Design review of a nanobody against a Nocardioides DUF4232 domain-containing protein

Target, the DUF4232 domain-containing protein from Nocardioides: MSTTADRRPRRKALAALLVGILVATGCADAQEEPLRPTSTDGGPSEPAQDVPRPDVTFDVEVSPGSDAIAVSWSLTNTGDAPLMVVDRVPRASGASVAYDPEEAYVVGGDDGAVQVAQRLYDLPETDRMTWARLPRAGATELAPGDVLRRDLAVELPLRRSSPWGDDIGHGPIELPDPVTSVQFCLGVVAGEPEPSWGLDRTDGEVLLNHGGGAVAAQHVLCSDPIPLD

Starting nanobody, numbered sequentially along the chain: QVQLQESGGGLVQAGGSLRLSCAASERLSSLGSMGWFRQAPGREREFLAQISLIDDSIYYAESVKDRTTISRDNAKNTVYLEMNNLNADDTGIYFCAAKNINSEYVPEKFDYWGQGTQVTVSS

Backbone model:
């Protein structure tokens, strides 16, 4: 009675042996379904991806090392309308918050999978908590024809990082143990902004709420999963 | 090690309000989040409120959301809990907790705890 992505075929061992090829194939179109957090992670339920994929070229390289997992990605807007790319994750910076393109969320999925992501997440499924102020992520507006590139790294061992915190009223939430694979995902929001997006513009920086209407307008682009260990 | 000190407890009349303070021994900007818990005699510790010091998000336990406010003062390295319309069920020891911004992975999410402050609600 599995409710997880049982329909995704397993990659053959040959794909694992061809780590360099996986890096190369990640450069053209990363079309893997986003990893879903487990129900015990307390992360949001992933809606079916009803939002059509925008007209983009997405290239991504995920490179596990001894001390960190490096991620390099680029996104080209090949369509006719501007996009909002959710590429900035909050980090404390002195007495304020910085929305940093070198930061990422780290959320657990099924079967030892972990998502490293620059994206928005839905409200978690809980009847124990209410958010009075929603967490936010930063976005970059990407005009038709423009390219956006980012490089980042997350330290090993991986630590869970969720906009919803470590506990949503049912006890601490943990990453899988062991972590057996990692995938990078990027959120892209299209359409006309609505008040429920929580859109805030400050000196060219765009902020969007997690758990609001922008999530319903987001398409999530992911790399292939990369085995760890 | 970060030390947390709660203050502001004591005896409160039913229907009244409380304001608790939690002073941290380090700047709040070096912490990931701070929160408030309470424990009534013979009961498990209960989450009340949390503020993220990374992105300023705020959330409350559903049972107290309508009468509870968490806030911060960076200049004083202090986080506050205000709670209105108190009743006898609000009697207990109130604890402040904090998570280190760079803590190692640990299933329990709060690294530092205060000693607690007693709040007693009388009729």
């Amino acid at each position: 009675m599995s409710t997880t992505a049982d329909r995704r075929p397993r990659r053959k061992a040959l794909a694992a042996l061809l780590v360099g090829i996986l890096v190369a194939t990640g450069c053209a179109d990363a079309q893997e379904e986003p990893l879903r957090p487990t129900s015990t992670d307390g992360g949001p339920s992933e809606p079916a991806q009803d939002v059509p994929r925008p007209d983009v070229t997405f290239d991504v390289e995920v490179s596990p090392g001894s001390d960190a997992i490096a991620v390099s990605w680029s996104l080209t807007n090949t369509g006719d309308a501007p996009l909002m790319v959710v590429d900035r994750v909050p980090r404390a910076s002195g007495a304020s918050v910085a929305y940093d393109p070198e930061e990422a969320y780290v959320v657990g999925g099924d079967d030892g999978a972990v998502q490293v992501a620059q994206r928005l997440y839905d409200l978690p499924e809980t009847d124990r908590m209410t958010w009075a102020r929603l967490p936010r992520a930063g976005a970059t507006e990407l005009a038709p024809g423009d390219v956006l590139r980012r490089d980042l790294a997350v330290e090993l061992p991986l630590r869970r990082s969720s906009p919803w915190g470590d506990d949503i009223g049912h006890g601490p939430i943990e990453l899988p143990d062991p972590v057996t694979s990692v995938q990078f995902c990027l959120g892209v929001v299209a359409g006309e902004p609505e008040p429920s997006w929580g859109l805030d513009r400050t000196d060219g920086e765009v902020l969007l709420n997690h758990g609001g209407g922008a999530v319903a307008a987001q398409h999530v682009l992911c790399s292939d999963p990369i085995p760890l260990d | 090690q970060v030390q947390l000190q709660e203050s502001g407890g004591g005896l409160v009349q039913a229907g009244g309000s409380l304001r608790l303070s939690c002073a941290a021994s380090e700047r709040l900007s070096s912490l990931g989040s701070m929160g408030w818990f309470r424990q009534a005699p013979g009961r498990e510790r209960e989450f009340l409120a949390q503020i993220s010091l990374i992105d300023d998000s705020i959330y409350y336990a559903e049972s107290v959301k309508d009468r509870t406010t968490i806030s911060r003062d960076n200049a004083k390295n202090t986080v506050y809990l205000e709670m209105n319309n108190l009743n006898a069920d609000d009697t207990g020891i109130y604890f402040c907790a904090a998570k280190n911004i760079n803590s190692e992975y640990v299933p329990e999410k709060f690294d530092y705890w205060g000693q607690g402050t007693q709040v007693t609600v009388s009729s």

Every structure and every statement about binding here comes from computation, not measurement.

The first design puts tyrosine in place of Ile54 and proline in place of Ser57 in the nanobody's CDR2, and leucine in place of Asn102 in CDR3. The starting sequence, which serves as the reference, has no reliable pose, so these residues have no known partners. When the mutations are applied, contact with the target should weaken. The pose remains uncertain, and no single mutation can be blamed.

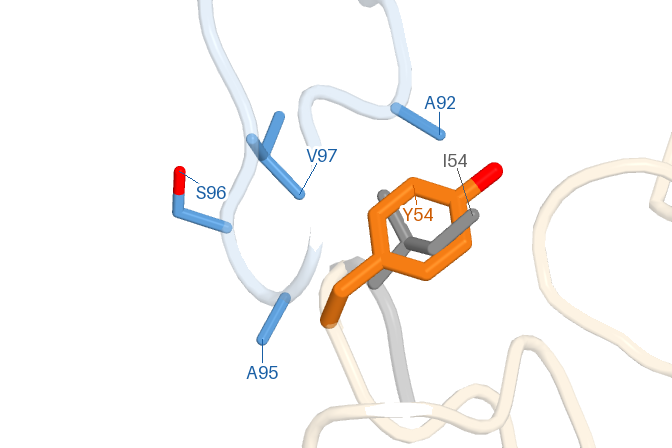
Tyrosine (orange) in place of Ile54 (gray, overlaid on the new pose), with target Ala92, Ala95, Ser96 and Val97 (blue). The close-ups each come from a single predicted structure, whose polar contacts are dashed; the text goes by what most predictions agree on, which may be fewer bonds.

Next comes arginine in place of Glu104, a CDR3 residue whose contacts are likewise unknown. When it is introduced, the predicted complex is about as stable as the reference. The arginine finds no lasting partner, which may be why reversing the charge matters little. Glu104 stays.

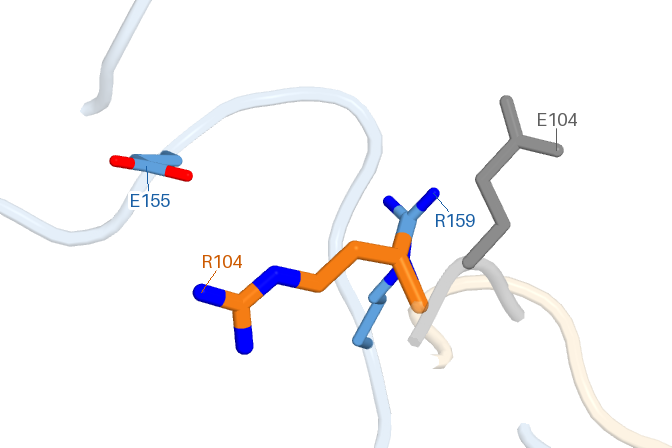
Arginine in place of Glu104, with target Glu155 and Arg159.

Glutamine in place of Ser57 lengthens a small polar CDR2 side chain with no established contacts. This variant's modelled grip is looser than the reference's. It cannot be placed reliably either, so the structure offers no explanation.

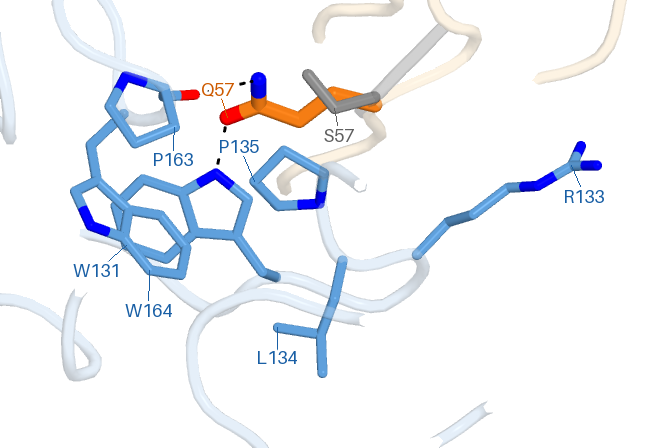
Glutamine in place of Ser57, with target Trp131, Arg133, Leu134 and Pro135.

Glutamate in place of Tyr105 trades a CDR3 aromatic ring, also without known partners, for a negative charge. The mutation is predicted to weaken binding. With the pose still unsettled, the cause is unknown.

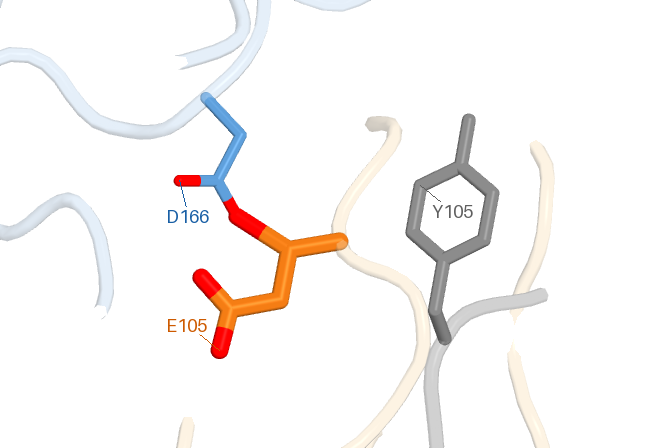
Glutamate in place of Tyr105, old and new binders overlaid, with target Asp166.

Glutamate in place of Ser57 brings the same charge to CDR2, where the serine's contacts are still undefined. When it is applied, contact with the target should weaken. No dependable pose emerges. Neutral glutamine also fares worse here, so charge alone is unlikely to be the reason.

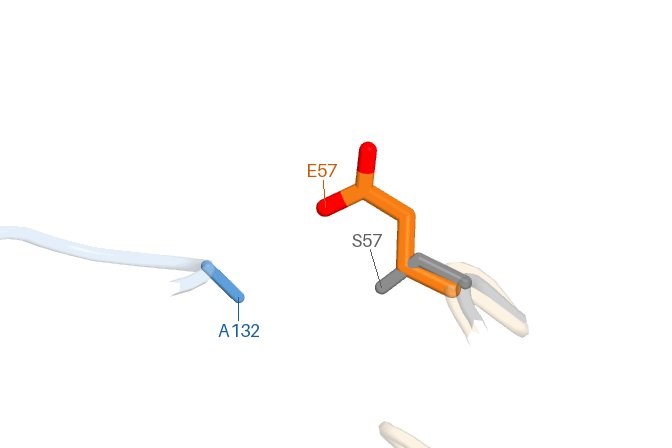
Glutamate in place of Ser57, old and new binders overlaid, with target Ala132.

The next design has leucine in place of Tyr59, another CDR2 residue with no assigned partner. When it is introduced, the predicted complex is far tighter. A defined pose appears, with Leu59 lying against Met129, Thr130 and Trp131 on a target strand. A flexible hydrophobic side chain probably fits this largely nonpolar surface better than tyrosine's bulky ring. This design becomes the reference.

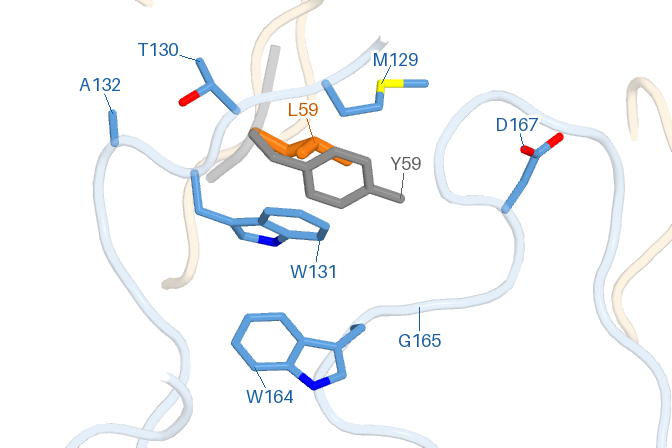
Leucine in place of Tyr59, with target Met129, Thr130, Trp131 and Ala132.

Alanine in place of Ile54, proline in place of Leu59 and phenylalanine in place of Glu104 come together. Ile54 rests on target Pro90 and Arg91, Leu59 on Met129 through Trp131, and Glu104 forms a salt bridge with Arg159. The variant's predicted grip is looser than before. Ala54 only grazes the target, Pro59 loses Thr130, and Phe104 has a backbone hydrogen bond to Arg159 instead of the salt bridge. The nanobody's Ser29 also loses its hydrogen bond to target Gly94. Any of these losses could contribute, and the reference stands.

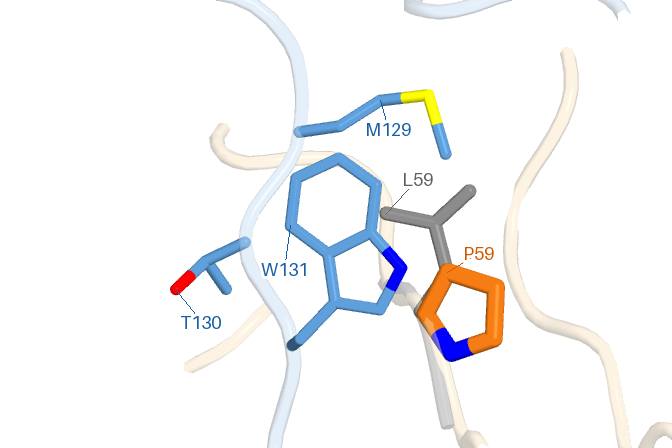
Proline in place of Leu59, with target Met129, Thr130 and Trp131.

Histidine in place of Tyr105 changes a residue that makes no consistent target contact in the reference. It leaves predicted binding essentially unchanged. His105 brushes target Arg159, and the nanobody's Pro107 now meets target Glu174, but these contacts apparently add little. Tyrosine stays.

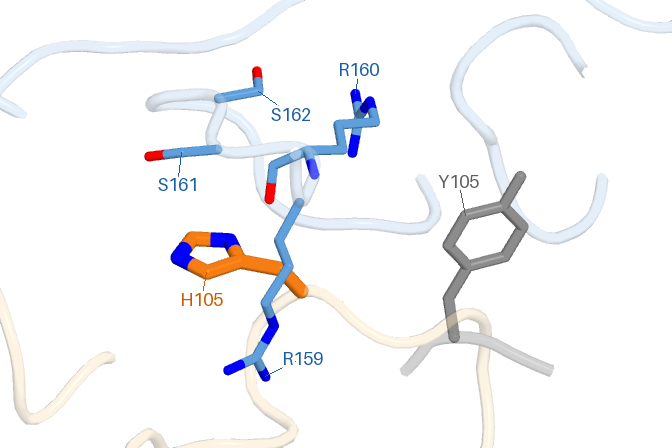
Histidine in place of Tyr105, old and new binders overlaid, with target Arg159 through Ser162.

Isoleucine in place of Leu59 reshapes the side chain that covers target Met129, Thr130 and Trp131. When it is applied, contact with the target should weaken. Ile59 keeps Met129 and Trp131 but, like proline, misses Thr130. Since leucine and isoleucine match in size and are both hydrophobic, shape probably decides it: branching next to the backbone seems to fit less well.

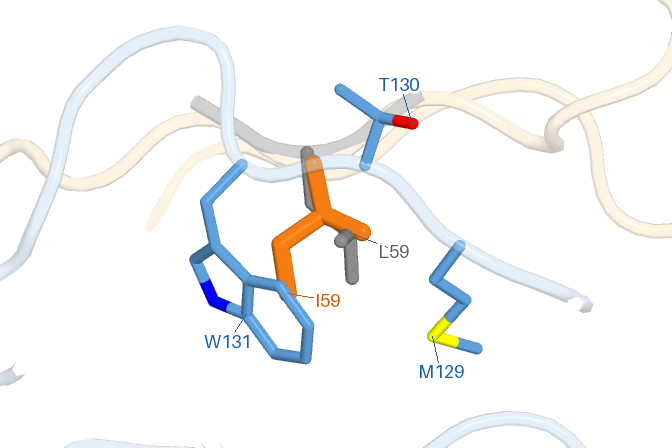
Isoleucine in place of Leu59, with target Met129, Thr130 and Trp131.

Leucine in place of Ile58 makes the opposite swap next door. Ile58 packs against target Ala132 and Arg133 and pairs with them through backbone hydrogen bonds. When leucine is introduced, the modelled complex is weaker. The backbone pairing survives, but packing on Ala132 goes, and Leu59 slips off Thr130. Isoleucine's branching favors an extended backbone and may help seat its neighbor. Ile58 and Leu59 both stay.

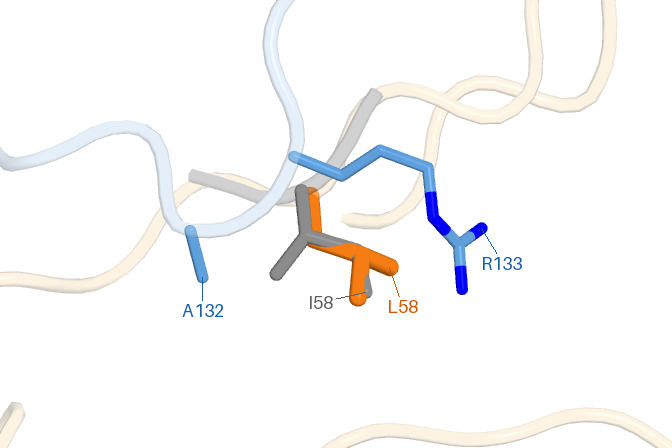
Leucine in place of Ile58, with target Ala132 and Arg133.

Another design combines leucine in place of Ser29 in CDR1, valine in place of Ile54 and lysine in place of Tyr105. Ser29 hydrogen-bonds to the backbone of target Gly94, Ile54 sits on Pro90 and Arg91, and Tyr105 has no regular partner. The variant's predicted grip is hardly tighter or looser than before. Leu29 gives up the hydrogen bond but spreads over Gly94, Ala95 and Ser96, Val54 keeps isoleucine's partners, and Lys105 stays free. The nanobody's Ile101 also reaches target Ala92. Gains and losses may cancel, and none of the mutations is kept.

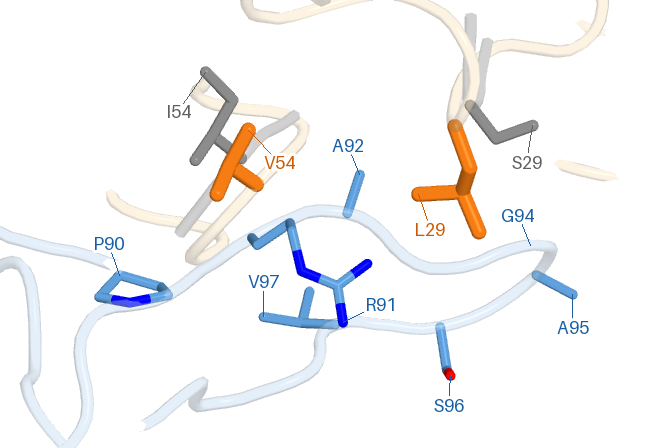
Leucine in place of Ser29 and valine in place of Ile54, with target Pro90 through Ala92 and Gly94 through Val97.

Methionine in place of Tyr105 offers a flexible nonpolar chain where the ring holds no lasting contact. It leaves computed binding about the same. The pose moves, but Met105 finds no partner either, suggesting that this position contributes little in the reference, which is retained.

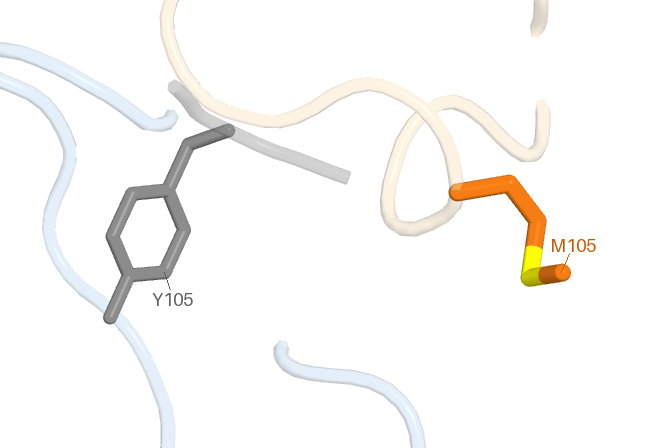
Methionine in place of Tyr105, old and new binders overlaid, with no target residue near enough to draw.

Tyrosine in place of Ser29 enlarges the residue that touches and hydrogen-bonds to target Gly94. When it is applied, contact with the target should persist at much the same strength. Tyr29 lies against Gly94 and Ala95 without the hydrogen bond. This target loop evidently leaves room for a large side chain without rewarding it, so serine stays.

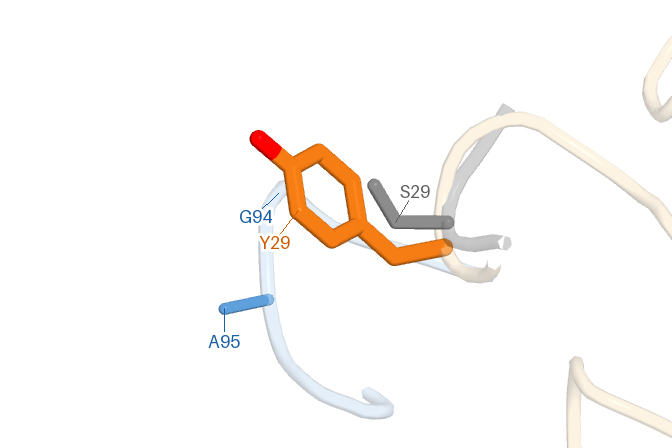
Tyrosine in place of Ser29, with target Gly94 and Ala95.

Tryptophan in place of Asp55 alters a CDR2 residue that contacts target Pro90 and Pro135. When it is introduced, the predicted complex is far weaker. Trp55 keeps only Pro90, Ile54 comes off Pro90 and Arg91, and Leu59 loses Thr130. A new salt bridge from the nanobody's Asp56 to target Arg133 and packing of Ile101 on target Ala92 do not compensate. The indole ring is probably too large for the space between the prolines and displaces the surrounding loop.

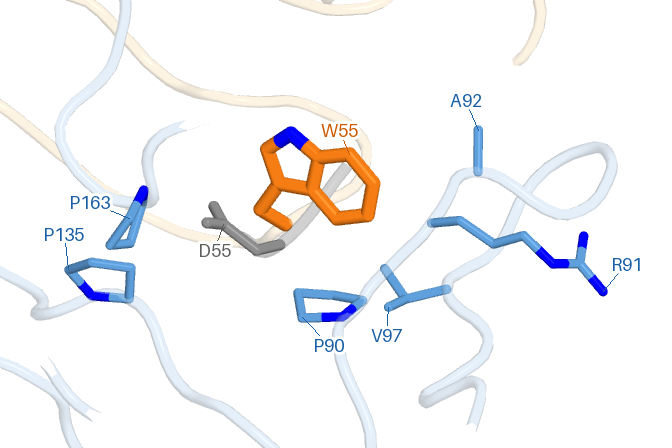
Tryptophan in place of Asp55, with target Pro90, Arg91, Pro135 and Pro163.

Glycine in place of Ser57 removes a side chain that rests on target Pro135 in the reference. This variant's modelled grip is far looser, and it no longer has a reliable pose. Glycine may both forfeit the packing and make CDR2 too flexible. Together with the earlier glutamine and glutamate results, this suggests that the position needs a side chain, but a small one.

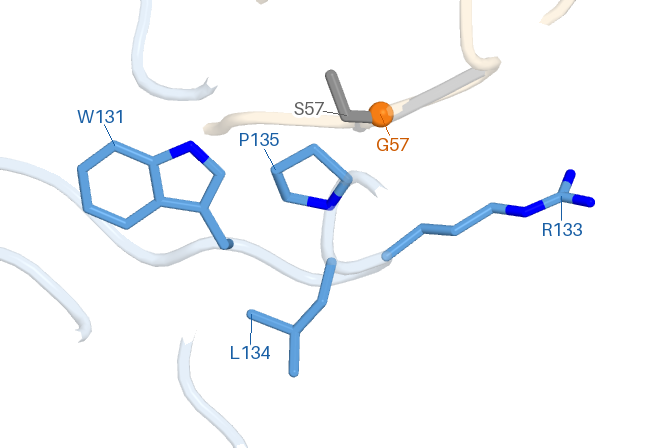
Glycine in place of Ser57, with target Trp131, Arg133, Leu134 and Pro135.

Aspartate in place of Ser29 sets a negative charge where serine hydrogen-bonds to the backbone of target Gly94. It leaves predicted binding roughly unchanged. The pose shifts, and Asp29 still touches Gly94 but without the bond. As with leucine and tyrosine here, that hydrogen bond appears dispensable. The reference stands.

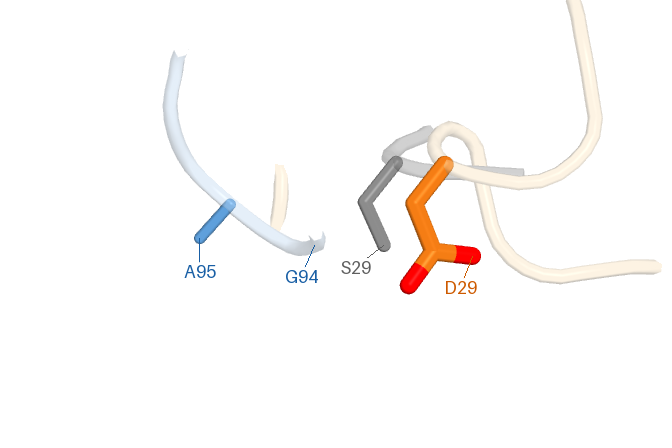
Aspartate in place of Ser29, with target Gly94 and Ala95.

Asparagine in place of Leu53 in CDR2 is joined by glycine in place of Ser103 and methionine in place of Lys109 in CDR3. Leu53 only skims target Ala92, and the other two have no consistent partners. When these mutations are applied, contact with the target should strengthen. The pose shifts: Met109 packs against target Asp167, and Ile101 against Ala92. Asn53 lightly touches Ala92 and Val97, and Gly103 grazes Arg8 and Pro9. A better seated CDR3 could explain the gain, but no mutation is tested alone. All three are kept.

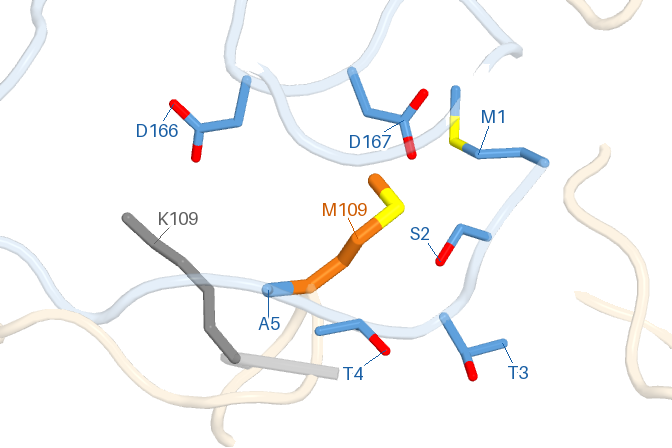
Methionine in place of Lys109, with target Met1 through Ala5, Asp166 and Asp167.

This last design is the best overall, with a confidently modelled interface and far better predicted binding than the start. It carries Asn53, Leu59, Gly103 and Met109: QVQLQESGGGLVQAGGSLRLSCAASERLSSLGSMGWFRQAPGREREFLAQISNIDDSILYAESVKDRTTISRDNAKNTVYLEMNNLNADDTGIYFCAAKNINGEYVPEMFDYWGQGTQVTVSS

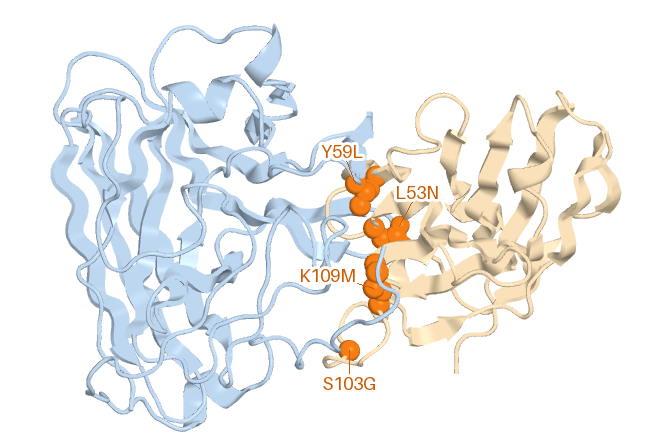
The final complex, with the target pale blue, the nanobody pale orange and side chains that differ from the start as orange spheres.

The predictions favor a binder that lies along the target's strand from Met129 to Arg133. Nanobody position 59 does best with leucine, covering Met129, Thr130 and Trp131, and position 58 with isoleucine, packing on Ala132 and Arg133 while pairing with their backbone. The nanobody's Tyr60 and Glu62 extend that pairing to target Thr130 and Arg128, and its Phe47 adds packing on Met129, though none of these three is varied. Near target Pro90 and Pro135, the models favor the compact side chains of Asp55 and Ser57.

Around this core, the nanobody's Ile54 meets target Arg91, Lys99 forms a salt bridge with Asp166, Ile101 rests on Ala92, and Tyr105 now lies against Arg159. Asn53, Gly103 and Met109 are supported only as a set. Position 29 accepts varied chemistry with no predicted gain, as does position 105 in the Leu59 reference. The predictions argue against tyrosine or isoleucine at 59, leucine at 58, tryptophan at 55, and either removing or lengthening the side chain at 57.